Interviewer: The target is holo-[acyl-carrier-protein] synthase.

Target sequence: MLTTGVDFVEIDRIASVLQRYGDRFLRRVFTPGEIAYCRGRAPNLAARFAAKEAVMKSLGTGFRGVGWRDVEVVRAPSGAPSPRLHGRARRRAERLGVTEIAISLSHSRDFAMVVAVASRPDTDESREAAAATLWGDDTAPRSG

Starting minibinder: MLRVLLTVRVTLKDGKVLEERLILNVKDEDEAKEVVTIILEKLANLLEGKPIEVEVDISYEDGKLVAVAKVPKATLKGTIEEIN

Predicted starting complex, target first:
Amino acid sequence: MLTTGVDFVEIDRIASVLQRYGDRFLRRVFTPGEIAYCRGRAPNLAARFAAKEAVMKSLGTGFRGVGWRDVEVVRAPSGAPSPRLHGRARRRAERLGVTEIAISLSHSRDFAMVVAVASRPDTDESREAAAATLWGDDTAPRSG
Amino acid sequence: MLRVLLTVRVTLKDGKVLEERLILNVKDEDEAKEVVTIILEKLANLLEGKPIEVEVDISYEDGKLVAVAKVPKATLKGTIEEIN
């Protein structure tokens, strides 16, 4: 069974929030790894913001009880962006039996777009481990 | 189960293009149609900034399933190609 989430984020909106709130915004929304990767670049931050929204939508929820940093965009061994779930997001995905969440991220000059598809087994046939990159720890990562 | 390549392409009114590609395992062709249709509908609603009824036209081109939706701000196209 597949469930979907999508999101668009205006890059200028993210740039404005970054300008207004700076490091407070970054530390509230992004993990230390995401902050290091994006290096303050609005398009990359917008793509990761949209990914968090899209992934949570694919799990059948918004951010009700789930922190922004519970969904982390990391790089799979292939070099492709991949979601990693921590804390409440991880527990929700585990409760749903999610084995994989595929994501794709892109941005134009004006928008970031993310498509997310979460996979759940239709039967009890498989408890195959999800991709190693999907599971983080039981707590949200923090920036120092 | 079918392994498919889903490509989603959004062409904005100003000509800018956003494209996503995902590899999915779907139960059958009907699940693939459902997934691509829902993705295009959700993207169209987000682009328009409001809930709208979106017509998604399904056809086959060169043996690939093709979904198309046209809304005021964009043309959205999804393709499904079975892969090995």

All structures and binding outcomes here are computed, not measured.

The first candidate combines E20L and K42Y. What happens?

Designer: The binder's Glu20, on strand 2, hydrogen-bonds to target Ser104 and Ser106, and its Lys42, on helix 1, to target Thr4. With both replaced, the modelled interaction gets weaker. Leu20 lies against target Met113 and Val115, and Tyr42 against target Val6. Both sets of hydrogen bonds are gone, so either substitution could be responsible.

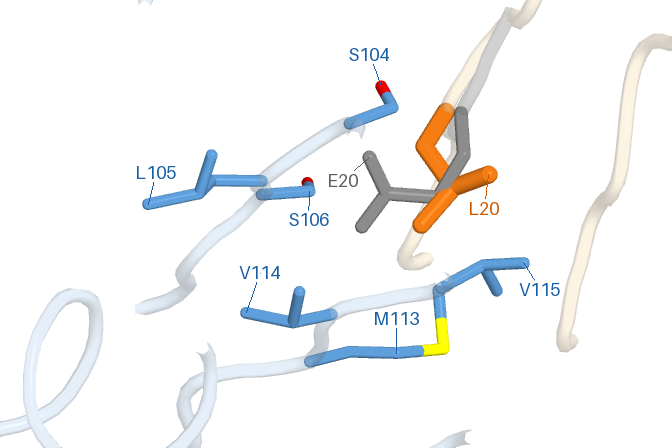
E20L is shown with target Ser104 to Ser106 and Met113 to Val115, the old side chain gray, the new orange and the target blue. Dashes in these pictures mark polar contacts in a single prediction; only those that persist from model to model count as bonds in the text.

Interviewer: What about L18Q with L43W?

Designer: Leu18 on the binder's strand 2 and Leu43 on its helix both touch target Phe8 and Met113. The modelled interaction gets much weaker, and no reliable placement emerges. Polar glutamine may suit this greasy patch poorly, or tryptophan may crowd it.

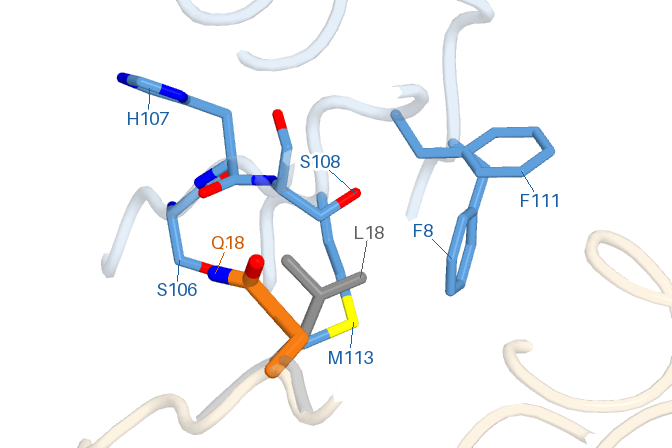
L18Q is laid onto the earlier pose, near target Phe8, Phe111 and Met113.

Interviewer: And L24M alone?

Designer: Binder Leu24, on strand 2, rests on target Val117. Methionine weakens the modelled interaction. It keeps that contact, and binder Leu22 now reaches Val117 too, so the contacts don't explain the loss.

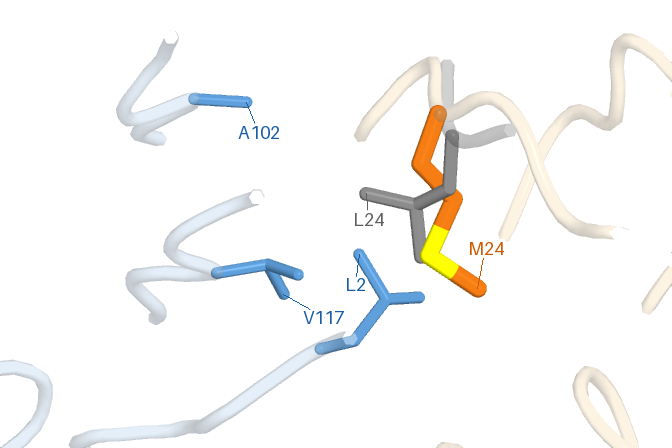
L24M appears with target Leu2, Ala102 and Val117.

Interviewer: How do K27R and V35F fare?

Designer: The binder's Lys27 sits in a loop without lasting target contact, while its helix residue Val35 touches target Leu2. The modelled interaction becomes far weaker. Arg27 stays uninvolved, and Phe35 spreads across target Leu2 to Thr4 and Val117, but binder Glu31, Ile39 and Lys42 each lose contacts. The ring may be wedging the helix away.

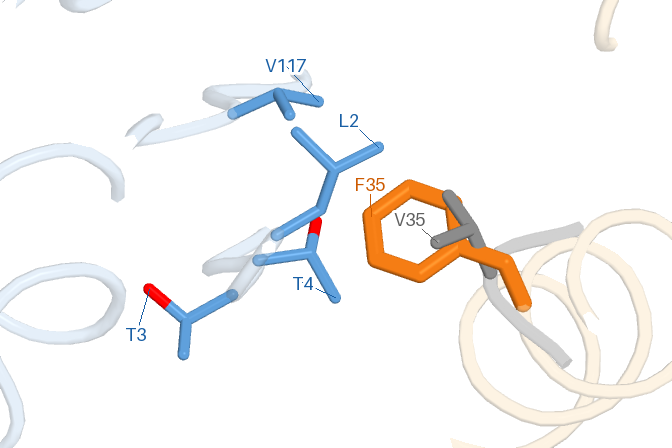
V35F is drawn beside target Leu2, Thr3, Thr4 and Val117.

Interviewer: What does E20L do by itself?

Designer: Besides bonding to the target's serines, binder Glu20 lies against target Met113 and Val115. With leucine, the modelled interaction gets much stronger, and this becomes the running best. Leu20 covers target Ser104 and Met113 to Val115, and binder Leu18 gains target Phe111. Burying a charge there probably costs more than its hydrogen bonds repay. This also points to K42Y as the first candidate's liability.

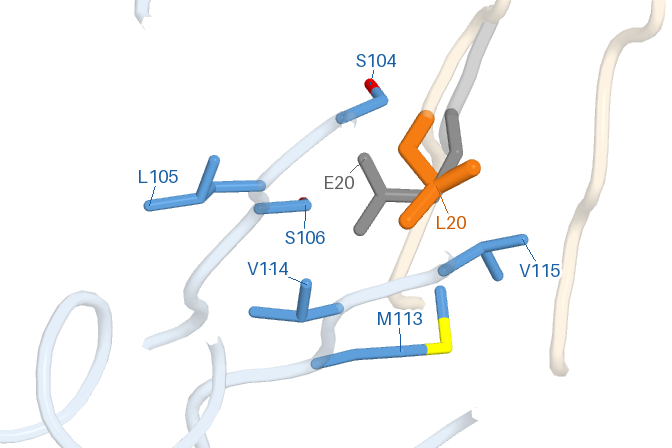
E20L is seen among target Ser104, Ser106, Met113 and Val115.

Interviewer: On that background, what about K42T?

Designer: Binder Lys42 hydrogen-bonds to both the side chain and backbone of target Thr4, and touches target Val6. Threonine leaves the modelled interaction much weaker. It retains only the Val6 contact, probably being too short to reach Thr4.

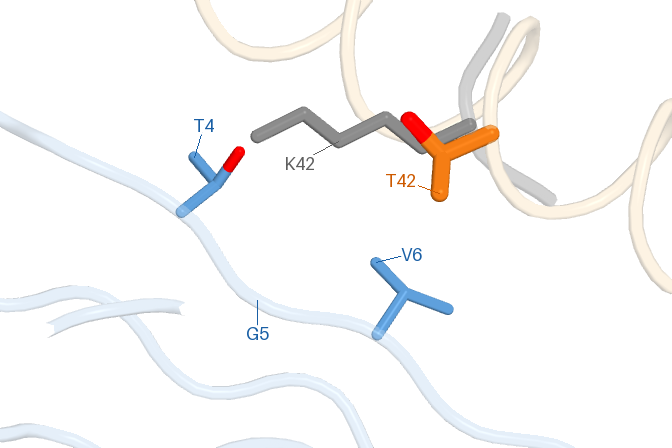
K42T is shown with target Thr4, Gly5 and Val6.

Interviewer: And L22Y?

Designer: Binder Leu22, on strand 2, nestles against target Ala102, Ile103, Ser104 and Val115. The modelled interaction weakens sharply, and the binder's position becomes uncertain. A space that fits leucine probably cannot take a long, rigid ring.

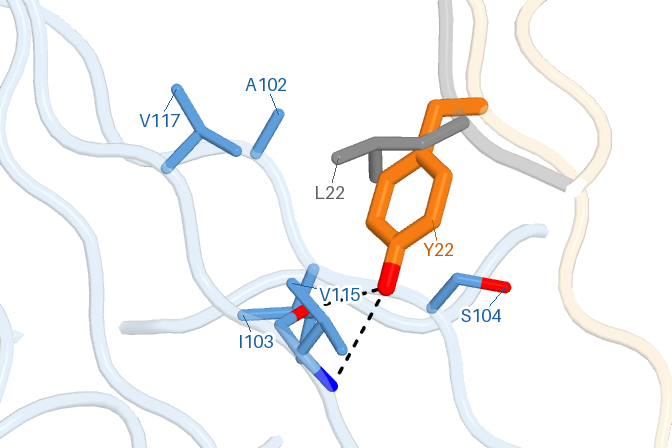
L22Y appears beside target Ala102 to Ser104, Val115 and Val117.

Interviewer: What happens with L20Y and L22Q?

Designer: Both binder leucines touch target Ser104 and Val115. The modelled interaction is much weaker without them. The binder docks differently, with its Tyr20 hydrogen-bonding to target Thr4 and its Gln22 to the backbone of target Phe8. Added bulk, lost hydrophobic packing or both may dislodge the strand.

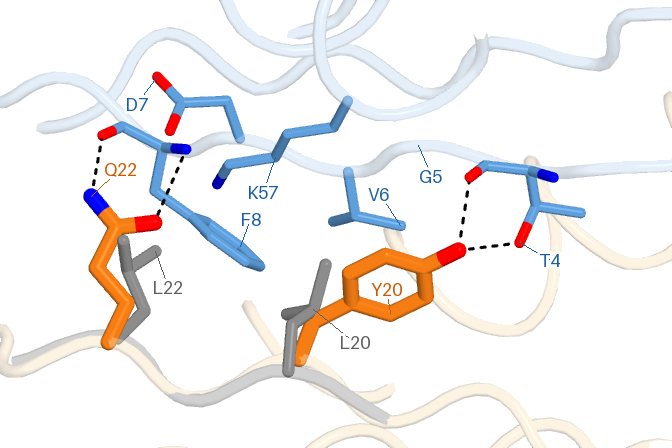
L20Y and L22Q are shown with the old binder laid onto the new pose, near target Thr4 to Phe8 and Lys57.

Interviewer: How about L24R with L46M?

Designer: The binder's Leu24 touches target Val117, and its helix residue Leu46 touches target Val6, Asp7 and Phe8. This pair greatly weakens the modelled interaction, leaving no trustworthy arrangement. A charge beside Val117 is a plausible cause, though the methionine may contribute.

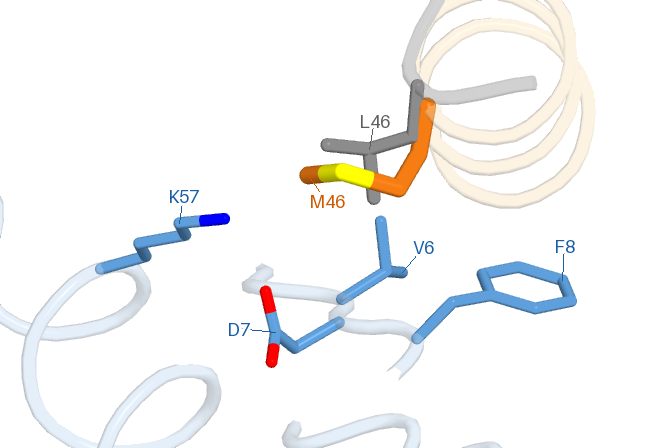
L46M is drawn with target Val6, Asp7, Phe8 and Lys57.

Interviewer: And V10W with L20Q?

Designer: Binder Val10, on strand 1, touches target Phe8 and Met113, and binder Leu20 shares Met113. The modelled interaction gets far weaker. Gln20 hydrogen-bonds to the target backbone at Ser104 and Met113, but Trp10 keeps only Met113, and binder Leu12 and Leu18 lose target Phe111. Tryptophan may lift that edge of the sheet, though its effect isn't separable from glutamine's.

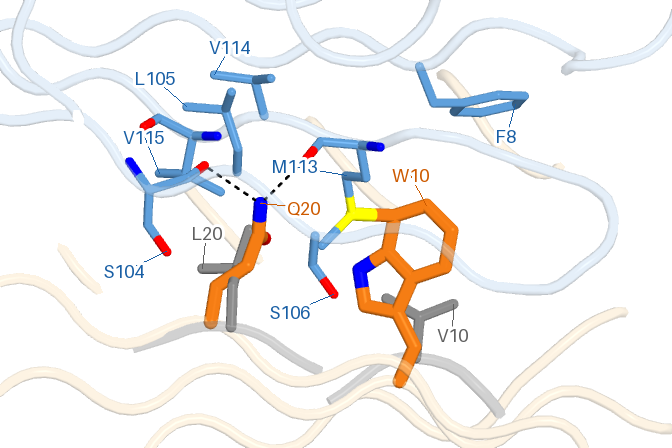
L20Q and V10W appear with target Phe8, Ser104, Ser106, Met113 and Val115.

Interviewer: What comes of K42E with L46I?

Designer: On the binder's helix, Lys42 bonds to target Thr4, and Leu46 covers target Val6 to Phe8. The result is a weaker modelled interaction. Ile46 preserves leucine's contacts, whereas Glu42 touches only Val6, so the missing Thr4 bonds are the likelier cause.

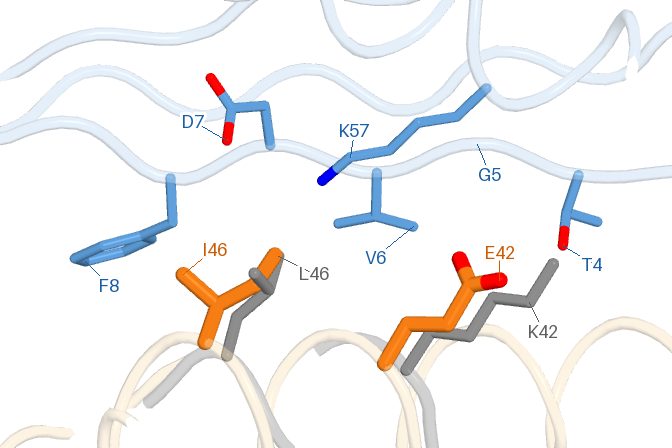
L46I and K42E are shown along target Thr4 to Phe8, with Lys57.

Interviewer: What about E19T with L22Y?

Designer: Binder Glu19, on strand 2, hydrogen-bonds through its backbone to target Ser106, while binder Leu22 sits against target Ala102 to Ser104. The modelled interaction is much weaker, with no dependable docking. Tyrosine alone does the same, so this says little about threonine except that it offers no rescue.

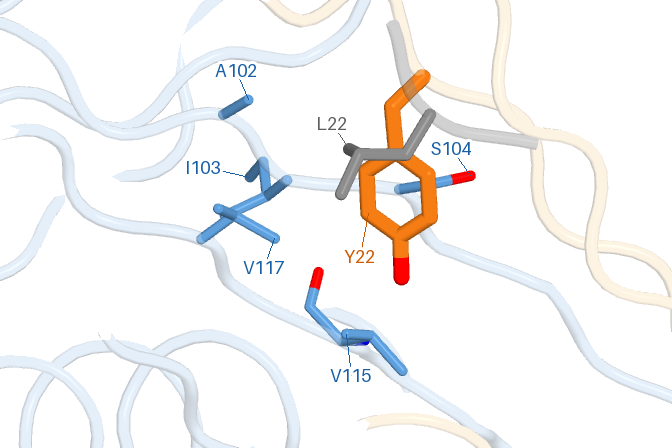
L22Y is seen with target Ala102, Ile103, Ser104 and Val115.

Interviewer: And K42E on its own?

Designer: It replaces the binder lysine that bonds to target Thr4, and the modelled interaction gets much weaker. Glu42 merely grazes target Thr4 to Val6, plausibly because glutamate cannot donate hydrogen bonds as lysine does. Why the loss is milder alongside L46I is unclear from the contacts.

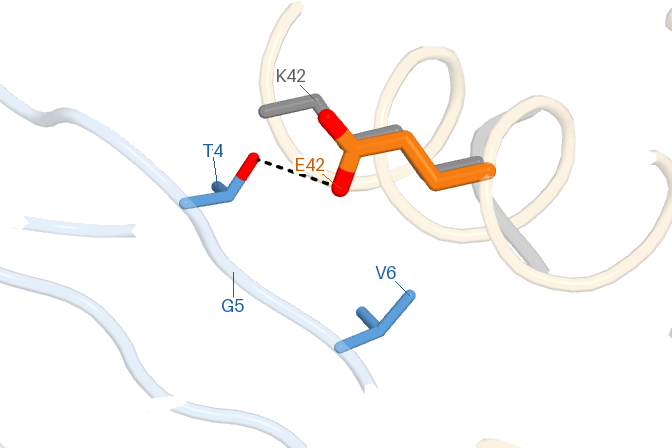
K42E is drawn beside target Thr4, Gly5 and Val6.

Interviewer: How do L20N and L46R fare?

Designer: Binder Leu20 rests on target Ser104 and Met113 to Val115, and binder Leu46 on target Val6 to Phe8. The modelled interaction gets stronger, and both substitutions enter the running best. Asn20 keeps most of the packing while hydrogen-bonding to target Ser106 and the backbone of Ser104 and Met113. Arg46 forms a salt bridge with target Asp7 and bonds to the backbone of Phe8, despite the target's positive Lys57 nearby. Either set of polar contacts could supply the gain.

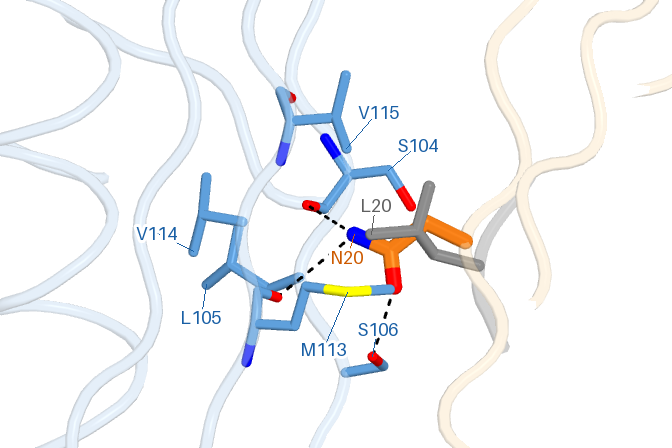
L20N appears among target Ser104, Ser106, Met113 and Val115.

Interviewer: From there, what about V17T with I39K?

Designer: Binder Val17, on strand 2, hardly reaches target Ser108, whereas binder Ile39, on the helix, presses against target Thr4 and Val115. The modelled interaction gets far weaker, and the binder has no convincing placement. Putting a charge against hydrophobic Val115 seems the likelier problem, though threonine cannot be ruled out.

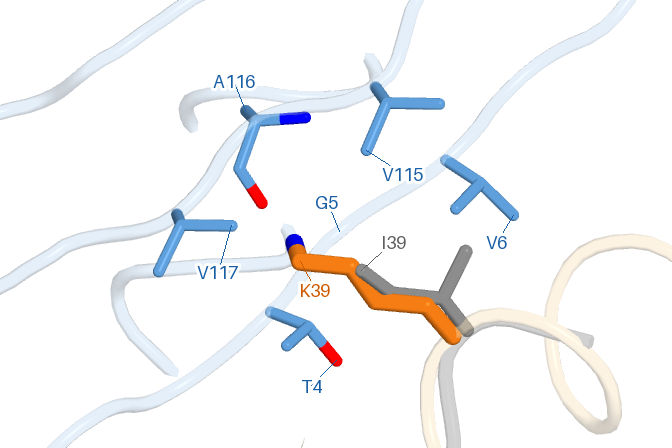
I39K is laid onto the earlier pose, near target Thr4 to Val6 and Val115 to Val117.

Interviewer: What does L43M do?

Designer: Binder Leu43 touches target Val6, Phe8 and Met113. The modelled interaction is about unchanged, so leucine stays. Methionine meets the same residues, suggesting that this patch accepts another hydrophobic side chain of similar size.

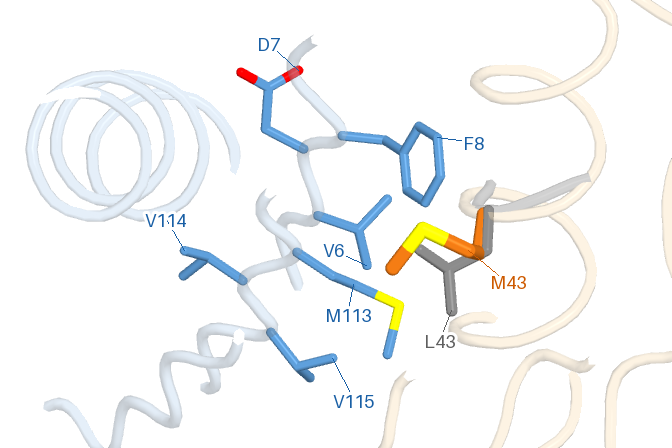
L43M is shown with target Val6, Phe8 and Met113.

Interviewer: And K16H with N20I?

Designer: Binder Lys16, on strand 2, forms a salt bridge with target Asp110, and binder Asn20 bonds to target Ser104, Ser106 and Met113. The modelled interaction holds roughly level, and neither substitution is kept. His16 only brushes target Arg109. Ile20 packs without side-chain hydrogen bonds, while binder Glu19 regains its backbone bond to Ser106. The effects may be small, or may cancel.

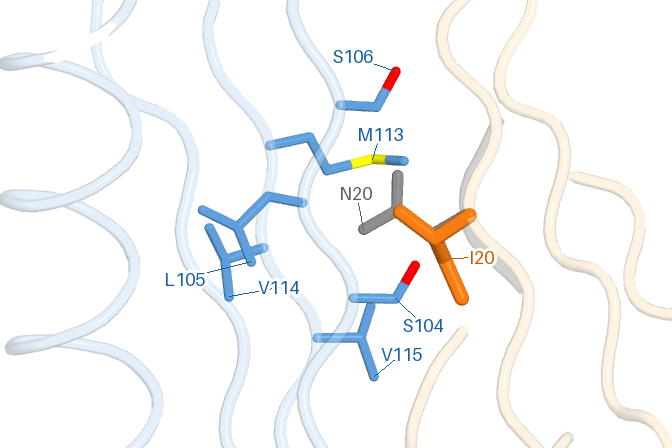
N20I is drawn with target Ser104 to Ser106 and Met113 to Val115.

Interviewer: What about R21P with R46E?

Designer: Binder Arg21, on strand 2, bonds through its backbone to target Ser104, and binder Arg46 pairs with target Asp7. The modelled interaction stays much the same, so the running best stands. Pro21 preserves the backbone bond. Glu46 sits near the like charge of Asp7 but forms a salt bridge with target Lys57, probably trading one attraction and repulsion for another.

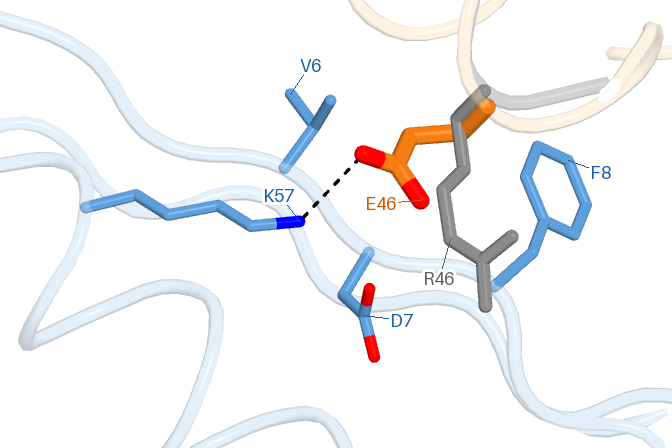
R46E appears beside target Val6, Asp7, Phe8 and Lys57.

Interviewer: How do K16Q and L47I fare?

Designer: Binder Lys16 pairs with target Asp110, and binder Leu47, on the helix, touches target Phe8. The pair strengthens the modelled interaction, and both join the running best. Gln16 lies along target Ser108 to Phe111, hydrogen-bonding to Ser108, Asp110 and the backbone of Arg109 and Asp110. Ile47 keeps the Phe8 contact, while neighbouring binder residues shift around that ring. The hydrogen-bond network may outweigh the lost salt bridge, though the repacking could also help.

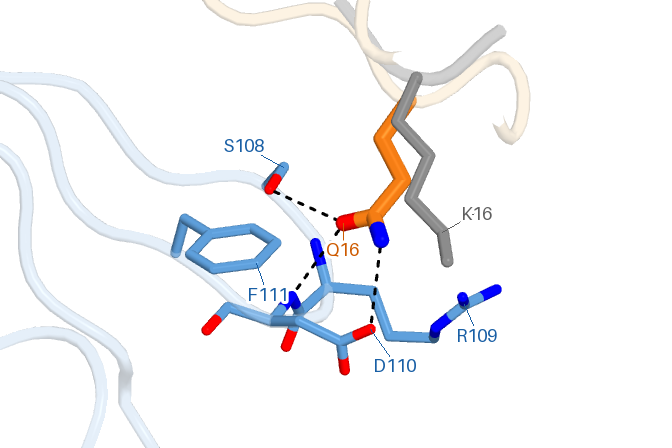
K16Q is shown with target Ser108, Arg109, Asp110 and Phe111.

Interviewer: Which design is best overall?

Designer: The one carrying K16Q, E20N, L46R and L47I, whose modelled interaction is much stronger than the starting design's.

Final sequence: MLRVLLTVRVTLKDGQVLENRLILNVKDEDEAKEVVTIILEKLANRIEGKPIEVEVDISYEDGKLVAVAKVPKATLKGTIEEIN

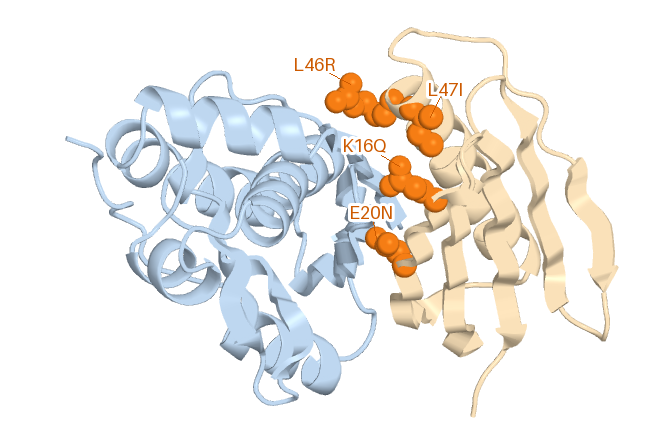
The whole final complex has the target in pale blue, the binder in pale orange and the side chains that differ from the start as orange spheres.

Interviewer: What does this target want from a binder?

Designer: The predictions favor a strand running along target Ser104 to Ser106, with moderately sized hydrophobic side chains at binder positions 10, 18, 22, 24, 35, 39, 43 and 47. These cover target Leu2, Val6, Phe8, Met113, Val115 and Val117. Candidates that put aromatic rings, charges or glutamine into this core all have weaker modelled interactions, though most carry a second substitution.

At binder position 20, the predictions prefer a compact, uncharged residue, such as leucine or asparagine, to glutamate. At 42 they favor lysine, which reaches target Thr4, over tyrosine, threonine or glutamate. Around the rim, they favor glutamine at 16 against the target's Ser108 to Asp110 loop, and arginine at 46 beside target Asp7, where glutamate also appears tolerated through target Lys57. Those rim preferences are less certain, because they rest on paired substitutions.